Designing a minibinder against a DUF2787 protein

How does a small helical protein cover a patch where greasy side chains lie beside charged ones? Burying hydrocarbon is favorable, but stripping water from a charge is costly unless a suitable partner takes its place. That was the problem posed by this site on a DUF2787 family protein from Moritella viscosa.

The target sequence was: MTIKINRPNGLKVSPRLIKRLIKLYGDNKVSPAHTFVTVNFRDKDYDAESGGYQPVEIAITKELDGDHWDVVYISNFRYFGYPFAELDIELDFNFDHRSFLMAGKKPMPLNLNVVHDVYQLWERNFLSYVGFGAFDEIKITSW

The starting minibinder, 74 residues long, was: MRDFDEDDIEDRFYELFAFLENLDDDDEEIIERYEERLRSYFSRFMTTDDPDEAALIYYMAKLSLEFLRFRRRR

Backbone model:
């Protein structure tokens, strides 16, 4: 099943990312009754000590009677803490709240030029890593 | 102007230059390209008065160098 996903306003999410999400949705046979989907990208070798490819989660949603899906958030995770590192949000691009969060900083508007620059660089790296097959576990969850 | 936290970030920037200078890479053109990018980020870092923007510029510089390293793991 093929869906349509709107590109968010204010932050240029690339068509390449959108196409990837559409394919993942279709390949995983998400129930047509569900209106919220998360796609979680994991490198099983990612570890607090040795590093690796940091986890990513992307959420999309649609209205019950809507024809198009919208991107809710794109989050990147990292291990933080000592002596027991825990996985937590490093970057969050939230399109619902129109806010950007970097760990250790106050939330800021999503539409700042520097936030756009961070997103473009982050997305380029992420899509390259997806293309390498760096994420050996991609999990789809829906409601 | 910079506060104390930005001075710590400046030291971290110099660590990025040191990393790139010591990187054993057989493609000199890639190293030169990333050095140019790092110098551009450093210039932006040194000219901004906003500490939140400065932290994001440093993050972009770090992310650029991490890409260079990570593409080699695969």
């Amino acid at each position: 099943m093929t869906i349509k996903i709107n590109r968010p306003n204010g932050l240029k999410v690339s068509p390449r990312l959108i196409k990837r999400l559409i394919k993942l949705y279709g390949d995983n046979k998400v129930s047509p009754a569900h209106t919220f989907v998360t796609v979680n990208f994991r490198d099983k070798d990612y570890d607090a000590e040795s590093g690796g490819y940091q986890p990513v989660e992307i959420a999309i949603t649609k209205e019950l009677d809507g024809d198009h899906w919208d991107v809710v958030y794109i989050s990147n995770f990292r291990y933080f803490g000592y002596p027991f590192a825990e996985l937590d949000i490093e970057l969050d691009f939230n399109f619902d709240h129109r806010s950007f969060l970097m760990a250790g900083k106050k939330p800021m508007p999503l539409n700042l030029n520097v936030v756009h620059d961070v997103y473009q660089l982050w997305e380029r790296n992420f899509l390259s890593y997806v293309g390498f097959g760096a994420f050996d576990e991609i999990k789809i969850t829906s409601w | 102007m910079r506060d104390f936290d930005e001075d710590d970030i400046e030291d971290r920037f110099y660590e990025l230059f040191a990393f790139l200078e010591n990187l054993d890479d057989d493609d000199e053109e890639i190293i030169e390209r990333y050095e140019e990018r790092l110098r551009s980020y450093f210039s932006r870092f040194m000219t901004t008065d906003d500490p939140d923007e400065a932290a994001l510029i440093y993050y972009m510089a770090k992310l650029s160098l991490e890409f260079l390293r990570f593409r080699r793991r695969r």

Every complex described here was modeled, and every binding outcome was a prediction rather than a measurement.

The binder lay against the target mainly through its third helix, running from the target's Lys105 and Met108, past Val118 and Leu121, to Tyr129 and Tyr53. Each trial mutated the running best, initially this starting design, and was compared with it.

The first trial, Met60Arg, replaced a methionine in the middle of that helix that rested on the target's Asp117, Val118 and Leu121. Computed binding went down sharply, and no reliable complex emerged. Although Asp117 offered an opposite charge, burying arginine beside valine and leucine probably cost too much.

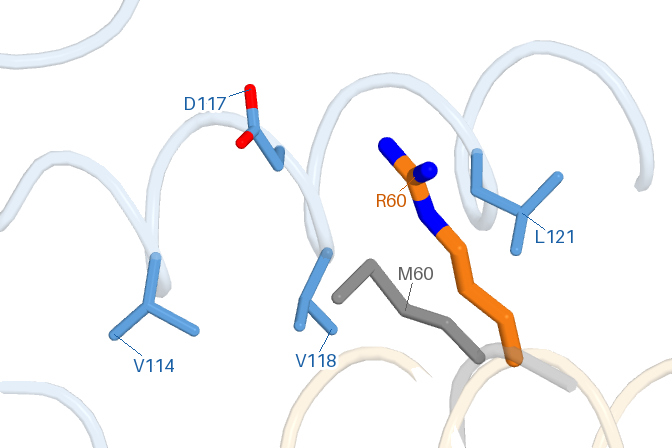
Met60Arg, with the old side chain in gray, the new one in orange, and target residues Val114, Asp117, Val118 and Leu121 in blue. Each close-up shows one of several predicted models, with close polar atoms joined by dashes; the text follows the consensus of the predictions, so the two can differ.

Glu53His/Leu56Lys changed the early part of the same helix. The binder's Glu53 touched the target's Val114, while Leu56 nestled among its Phe100, Met102, Met108, Val114 and Val118. The pair underperformed badly in silico and could not be placed with confidence. A lysine charge in that oily cluster was the likelier culprit, though neither mutation was tested alone.

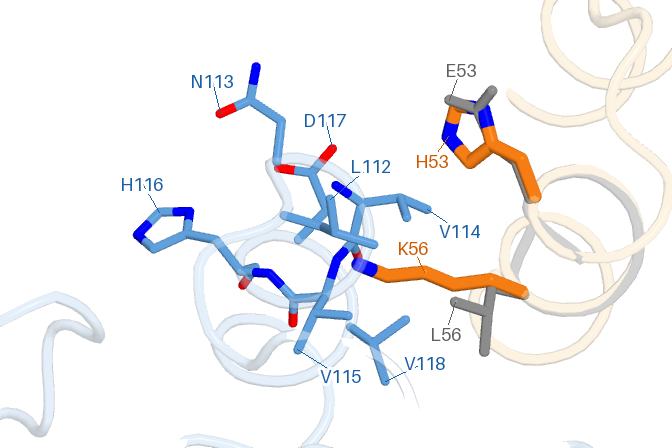
Glu53His/Leu56Lys laid onto the earlier design's pose, beside the target stretch from Leu112 to Val118.

Met60His returned to the methionine facing the target's Asp117, Val118 and Leu121. Computed binding was essentially unchanged, and the starting design stayed. Histidine kept Asp117 and Leu121 but lost Val118, and the binder shifted, trading salt bridges for packing elsewhere. A mostly neutral ring seemed easier to accommodate here than arginine.

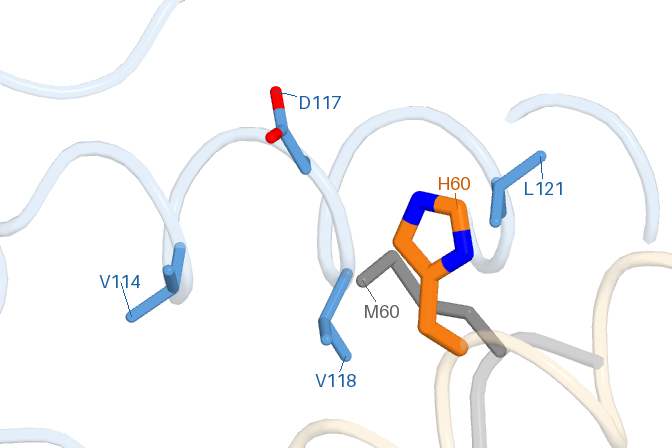
Met60His beside the target's Val114, Asp117, Val118 and Leu121.

Tyr59Ser/Arg71Glu altered two more positions in the third helix. The tyrosine hydrogen-bonded to the target's Glu90 and lay against Leu91 and Met102, whereas the arginine had no steady partner. Computed binding went down. Serine only grazed Met102, the new glutamate made no lasting contact, and the pose moved. Losing the tyrosine's reach was the simplest explanation.

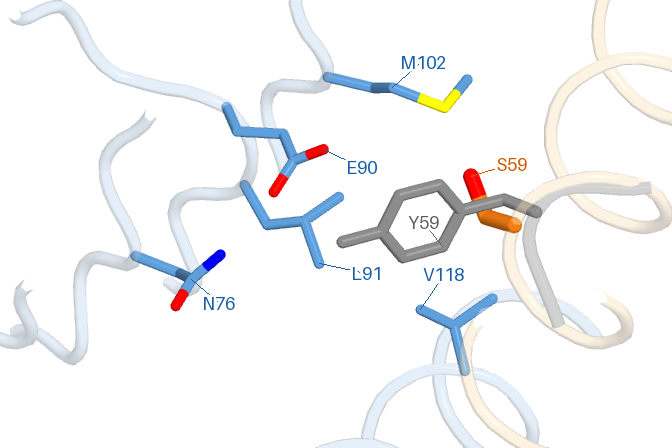
Tyr59Ser with target residues including Glu90, Leu91 and Met102.

In Ala55Ser/Arg71Gln, that same free arginine changed along with a third-helix alanine that brushed the target's Met102 and Lys105. The variant performed about equally in silico and was not kept. Serine gained a hydrogen bond to Lys105, while glutamine stayed out of contact. Such a bond may merely have replaced one to water.

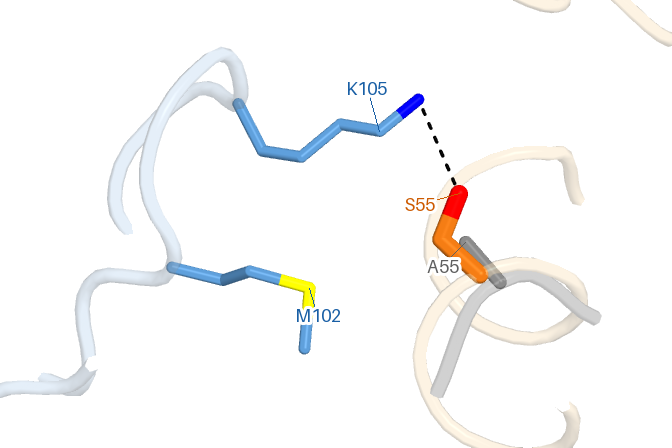
Ala55Ser next to the target's Met102 and Lys105.

Arg33Thr changed a residue in the binder's second helix that had no steady contact with the target. It outperformed the starting design in silico and became the running best. Threonine found no partner either, and the binder's Asp52 stopped touching the target's Met108, so the contacts did not explain the gain.

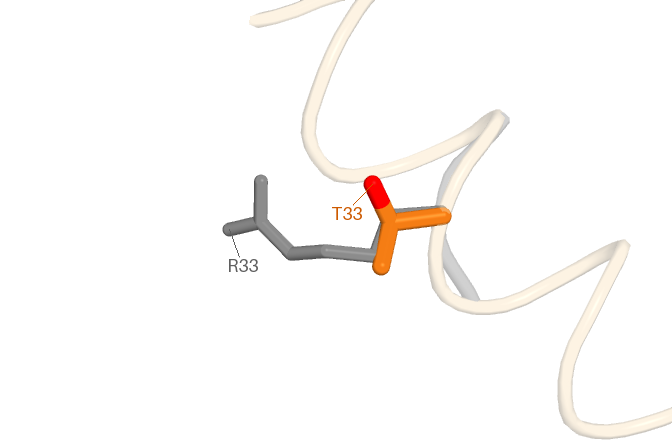
Arg33Thr, with no target residue close enough to be drawn.

Asp52Gly removed a side chain near the start of the third helix that formed a salt bridge with the target's Lys105. Computed binding went down. Glycine made no steady contact, which suggested that the charge pair mattered, although its flexibility could also have loosened the helix.

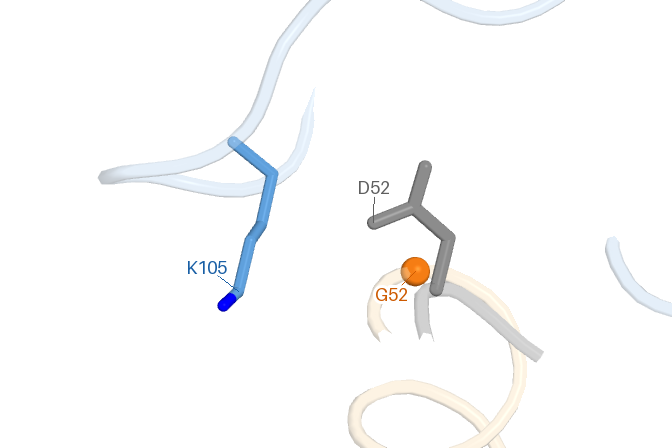
Asp52Gly beside the target's Lys105.

Phe4Tyr/Arg74Gln involved both ends of the binder. Phe4, in the first helix, skimmed the target's Lys105. The terminal Arg74, in the running best, paired with the target's Asp43 and leaned on Phe132 and Ala134. This variant underperformed in silico. Tyrosine reached the target's Met102, but glutamine held nothing, and the binder's Arg44 lost its salt bridge to target Asp117. The missing charge pairs may have outweighed the added packing.

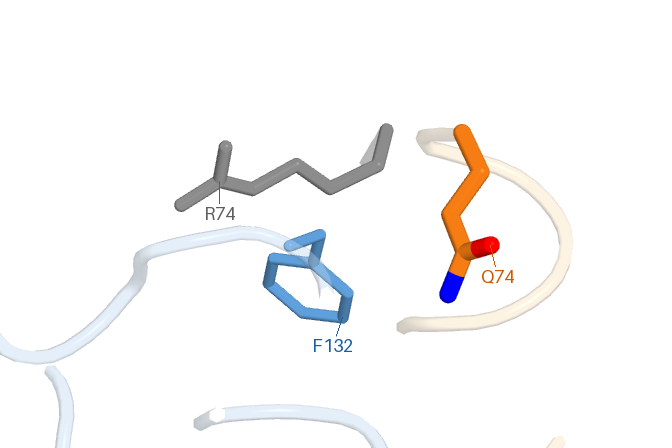
Arg74Gln near the target's Phe132, with the old binder laid onto the new pose.

Arg74Met changed only that terminal arginine, with its contacts to the target's Asp43, Phe132 and Ala134. Computed binding again went down. Methionine retained Phe132 alone, and some contacts along the third helix disappeared. Both neutral replacements had now given up the Asp43 salt bridge, suggesting that the positive charge helped in this design.

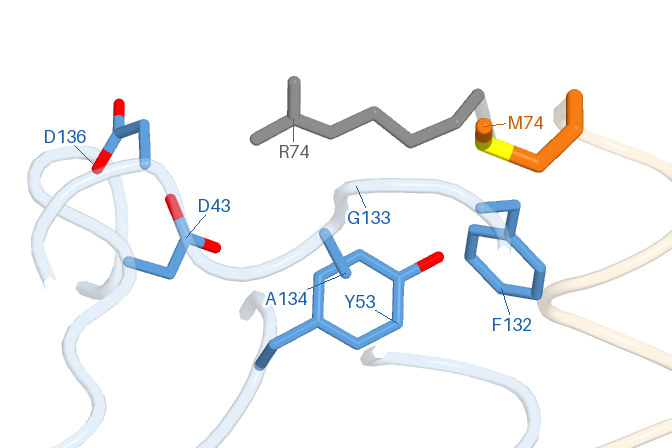
Arg74Met with target residues including Asp43, Tyr53, Phe132 and Ala134.

Leu56Ala/Met60Leu reshaped the center of the interface, where the binder's Leu56 sat in the target's cluster around Met102 and Val114, and Met60 covered its Asp117, Val118 and Leu121. Computed binding went up, and both mutations joined Arg33Thr in the running best. Alanine still touched Met102 and Val114, and leucine kept Asp117 and Val118. The binder's Asp52 and Ala55 settled onto the target's Met108 and Met102, respectively, although the Arg44 salt bridge was lost. Shorter nonpolar side chains may have let the helix seat better, but the credit belonged to the pair.

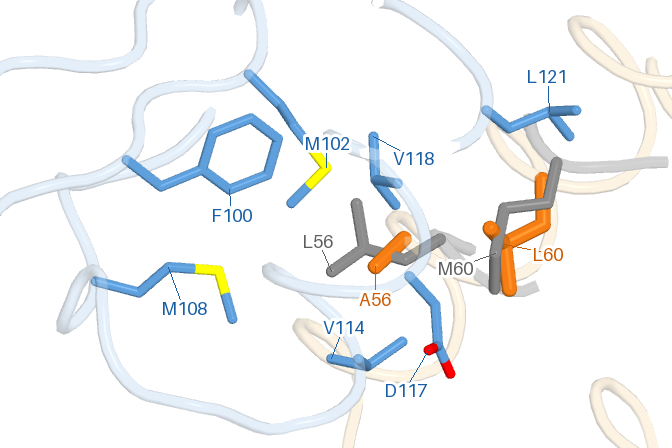
Leu56Ala/Met60Leu among target residues including Met102, Val114, Asp117 and Val118.

Met1Ser/Leu63Gln replaced the binder's first residue, which touched the target's Phe80, and a third-helix leucine lying against its Leu121 and Trp122. In silico, the result underperformed. Glutamine kept the leucine's contacts and added a hydrogen bond to the target's Asn125, but serine let go of Phe80, and the binder's Tyr59 lost its bond to target Glu90. The new bond apparently could not repay those losses and the cost of an amide in greasy surroundings.

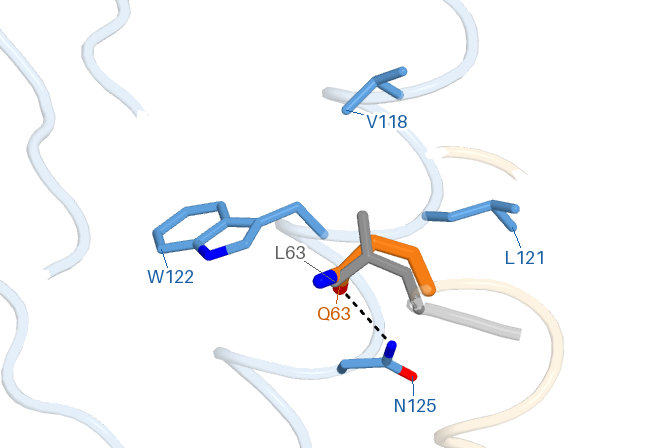
Leu63Gln with the target's Val118, Leu121, Trp122 and Asn125.

Phe4Asp/Ala56Leu changed a phenylalanine now resting on the target's Ala103 and restored leucine where alanine touched its Met102 and Val114. Computed binding went down. Aspartate made no steady contact. Leucine recovered its old neighbors, but the pose shifted and the binder's Ala55 left Met102. This fitted the idea that a small residue at position 56 helped the helix settle, though the aspartate could also have been responsible.

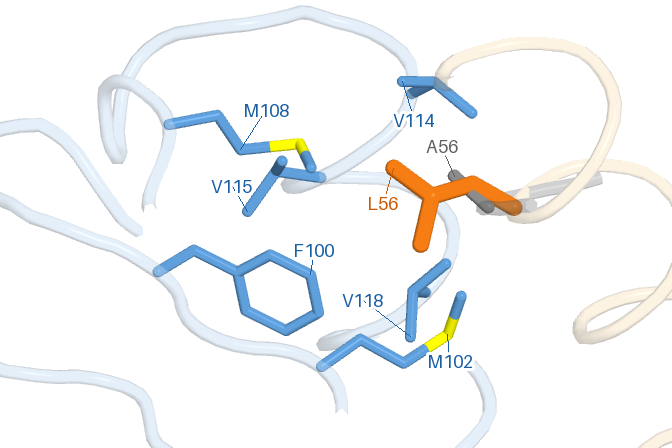
Ala56Leu among target residues including Phe100, Met102, Met108 and Val114.

Next came Tyr59Arg/Leu60Phe, at the tyrosine contacting the target's Glu90, Leu91 and Met102 and the leucine contacting its Asp117 and Val118. The variant underperformed by a wide margin in silico, leaving no trustworthy pose to inspect. A new charge next to a bulky ring may have been more than this stretch could accommodate.

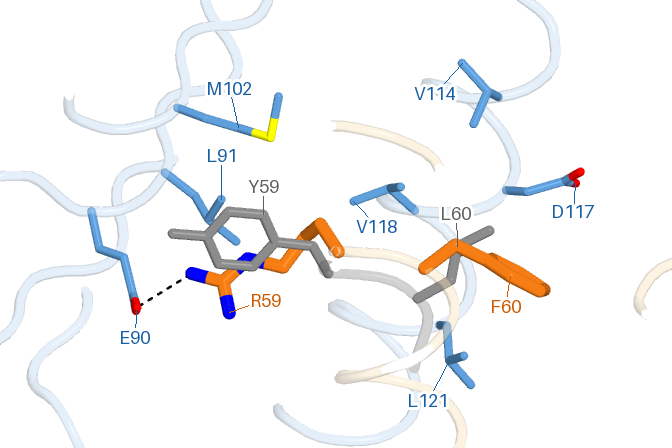
Tyr59Arg/Leu60Phe with target residues including Glu90, Leu91, Asp117 and Val118.

Tyr59Lys/Glu66Tyr replaced the same tyrosine, along with a glutamate two turns later that lightly met the target's Gln54, Asn125 and Tyr129. Computed binding went down steeply, and the binder's placement was again uncertain. Lysine might have suited the target's Glu90, but was probably a poor cover for Leu91 and Met102. The added tyrosine's share remained unknown.

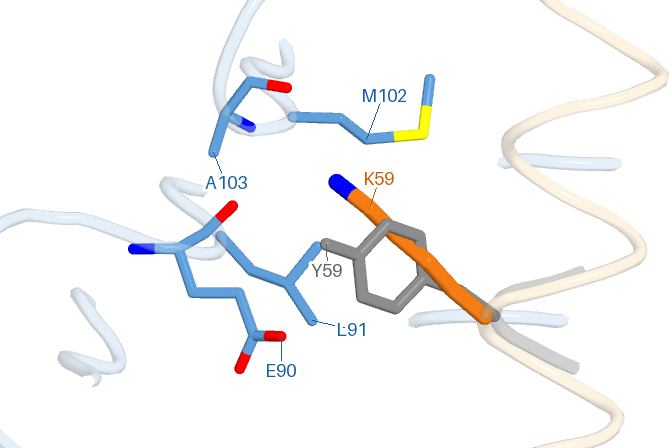
Tyr59Lys laid onto the earlier design's pose, with the target's Glu90, Leu91, Met102 and Ala103.

Phe67Pro/Phe70Leu exchanged two aromatic rings late in the third helix. The first by now only grazed the target's Ser128 and Tyr129, and the second lay on its Gly52, Tyr53 and Tyr129. The pair outperformed in silico and was carried into the running best. Proline touched the target's Asn125, leucine kept its predecessor's partners, and the binder's Glu66 now packed against Tyr129 and hydrogen-bonded to it. Proline usually disrupts helices, but here a local adjustment may have improved the fit. Neither mutation was isolated.

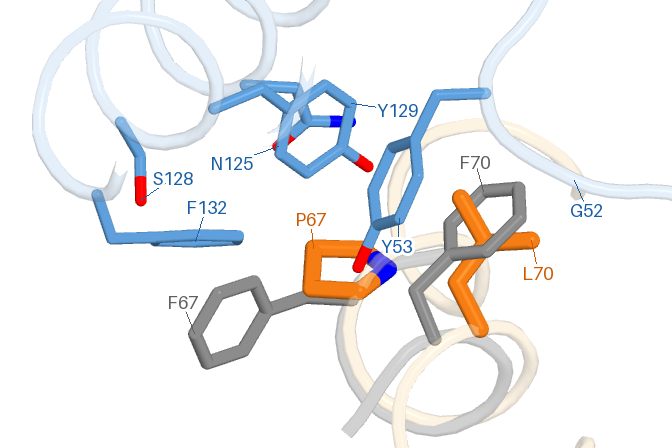
Phe67Pro/Phe70Leu with target residues including Gly52, Tyr53, Asn125 and Tyr129.

Phe4Leu/Tyr59Met changed a phenylalanine that no longer had a steady partner and the tyrosine on the target's Glu90, Leu91 and Met102. Computed binding held about level, so the running best stood. Leu4 remained out of contact, methionine touched only Leu91, and the binder's Leu60 gained the target's Leu121. The hydrogen bond to Glu90 thus appeared dispensable when a sizable nonpolar side chain remained.

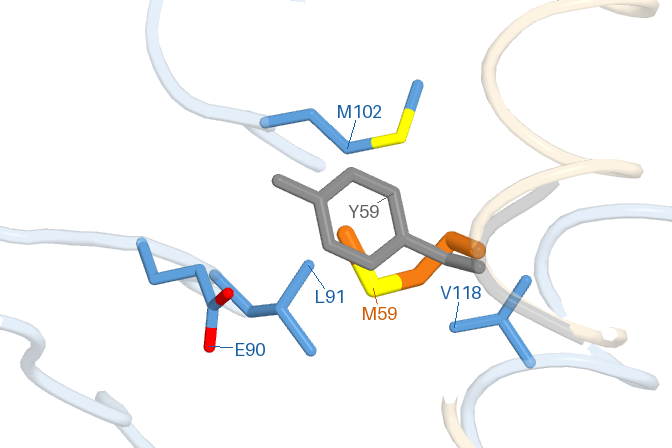
Tyr59Met beside the target's Glu90, Leu91, Met102 and Val118.

Tyr59Arg/Leu70Tyr replaced that tyrosine and the leucine lying on the target's Gly52, Tyr53 and Tyr129. The variant underperformed in silico. Yet the new contacts looked attractive: arginine formed a salt bridge with the target's Glu90 while touching Leu91 and Met102, and the new tyrosine hydrogen-bonded to the backbone of target Gly52. However, the binder's Lys62 lost its own bridge to Glu90, and Ala55 came away from Met102. Arginine may simply have displaced an existing partner while bringing charge onto a nonpolar surface.

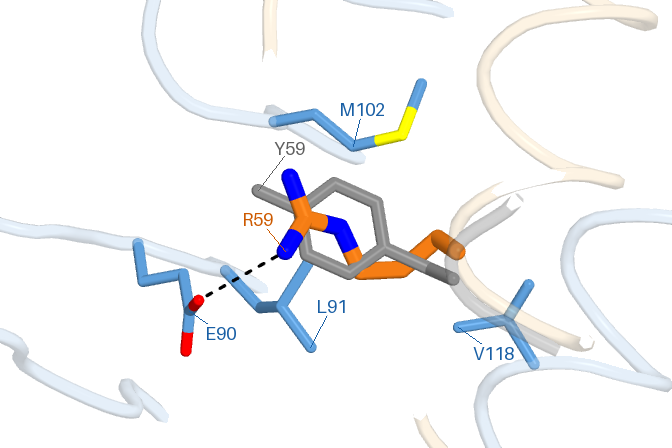
Tyr59Arg beside the target's Glu90, Leu91, Met102 and Val118.

The best design overall carried Arg33Thr/Leu56Ala/Met60Leu/Phe67Pro/Phe70Leu, and it far outperformed the starting design in silico, with a confidently predicted interface.

Its sequence was: MRDFDEDDIEDRFYELFAFLENLDDDDEEIIETYEERLRSYFSRFMTTDDPDEAAAIYYLAKLSLEPLRLRRRR

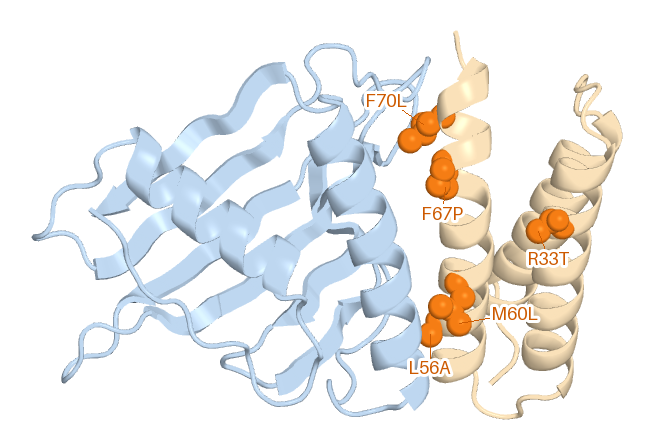
The whole final complex, with the target in pale blue, the binder in pale orange, and side chains that differ from the start as orange spheres.

For this target, the predictions favored one helix presenting a mostly nonpolar face of modest bulk. At its center, the binder's Ala56 and Leu60 worked as a pair over the target's Met102, Val114 and Val118, with Leu63 against the target's Leu121 and Trp122. Position 59 did best with a large uncharged side chain, tyrosine or methionine, reaching target Leu91. Farther along, the binder's Pro67 and Leu70 together were preferred to two phenylalanines. Threonine at position 33 was also favored, for no visible reason.

Around that face, the models favored complementary polar partners, most clearly the binder's Asp52 for the target's Lys105. The final complex also paired binder Lys62 with target Glu90, Glu66 with target Tyr129, and Arg73 with the backbone of target Gly51. The binder's Arg74 was worth keeping when tested, although it was not among the final contacts. The predictions argued against a positive charge at position 60 and, from paired mutations only, against positive charges at 56 and 59, serine at 59 and glutamine at 63. An extra hydrogen bond or salt bridge was no guarantee of better computed binding.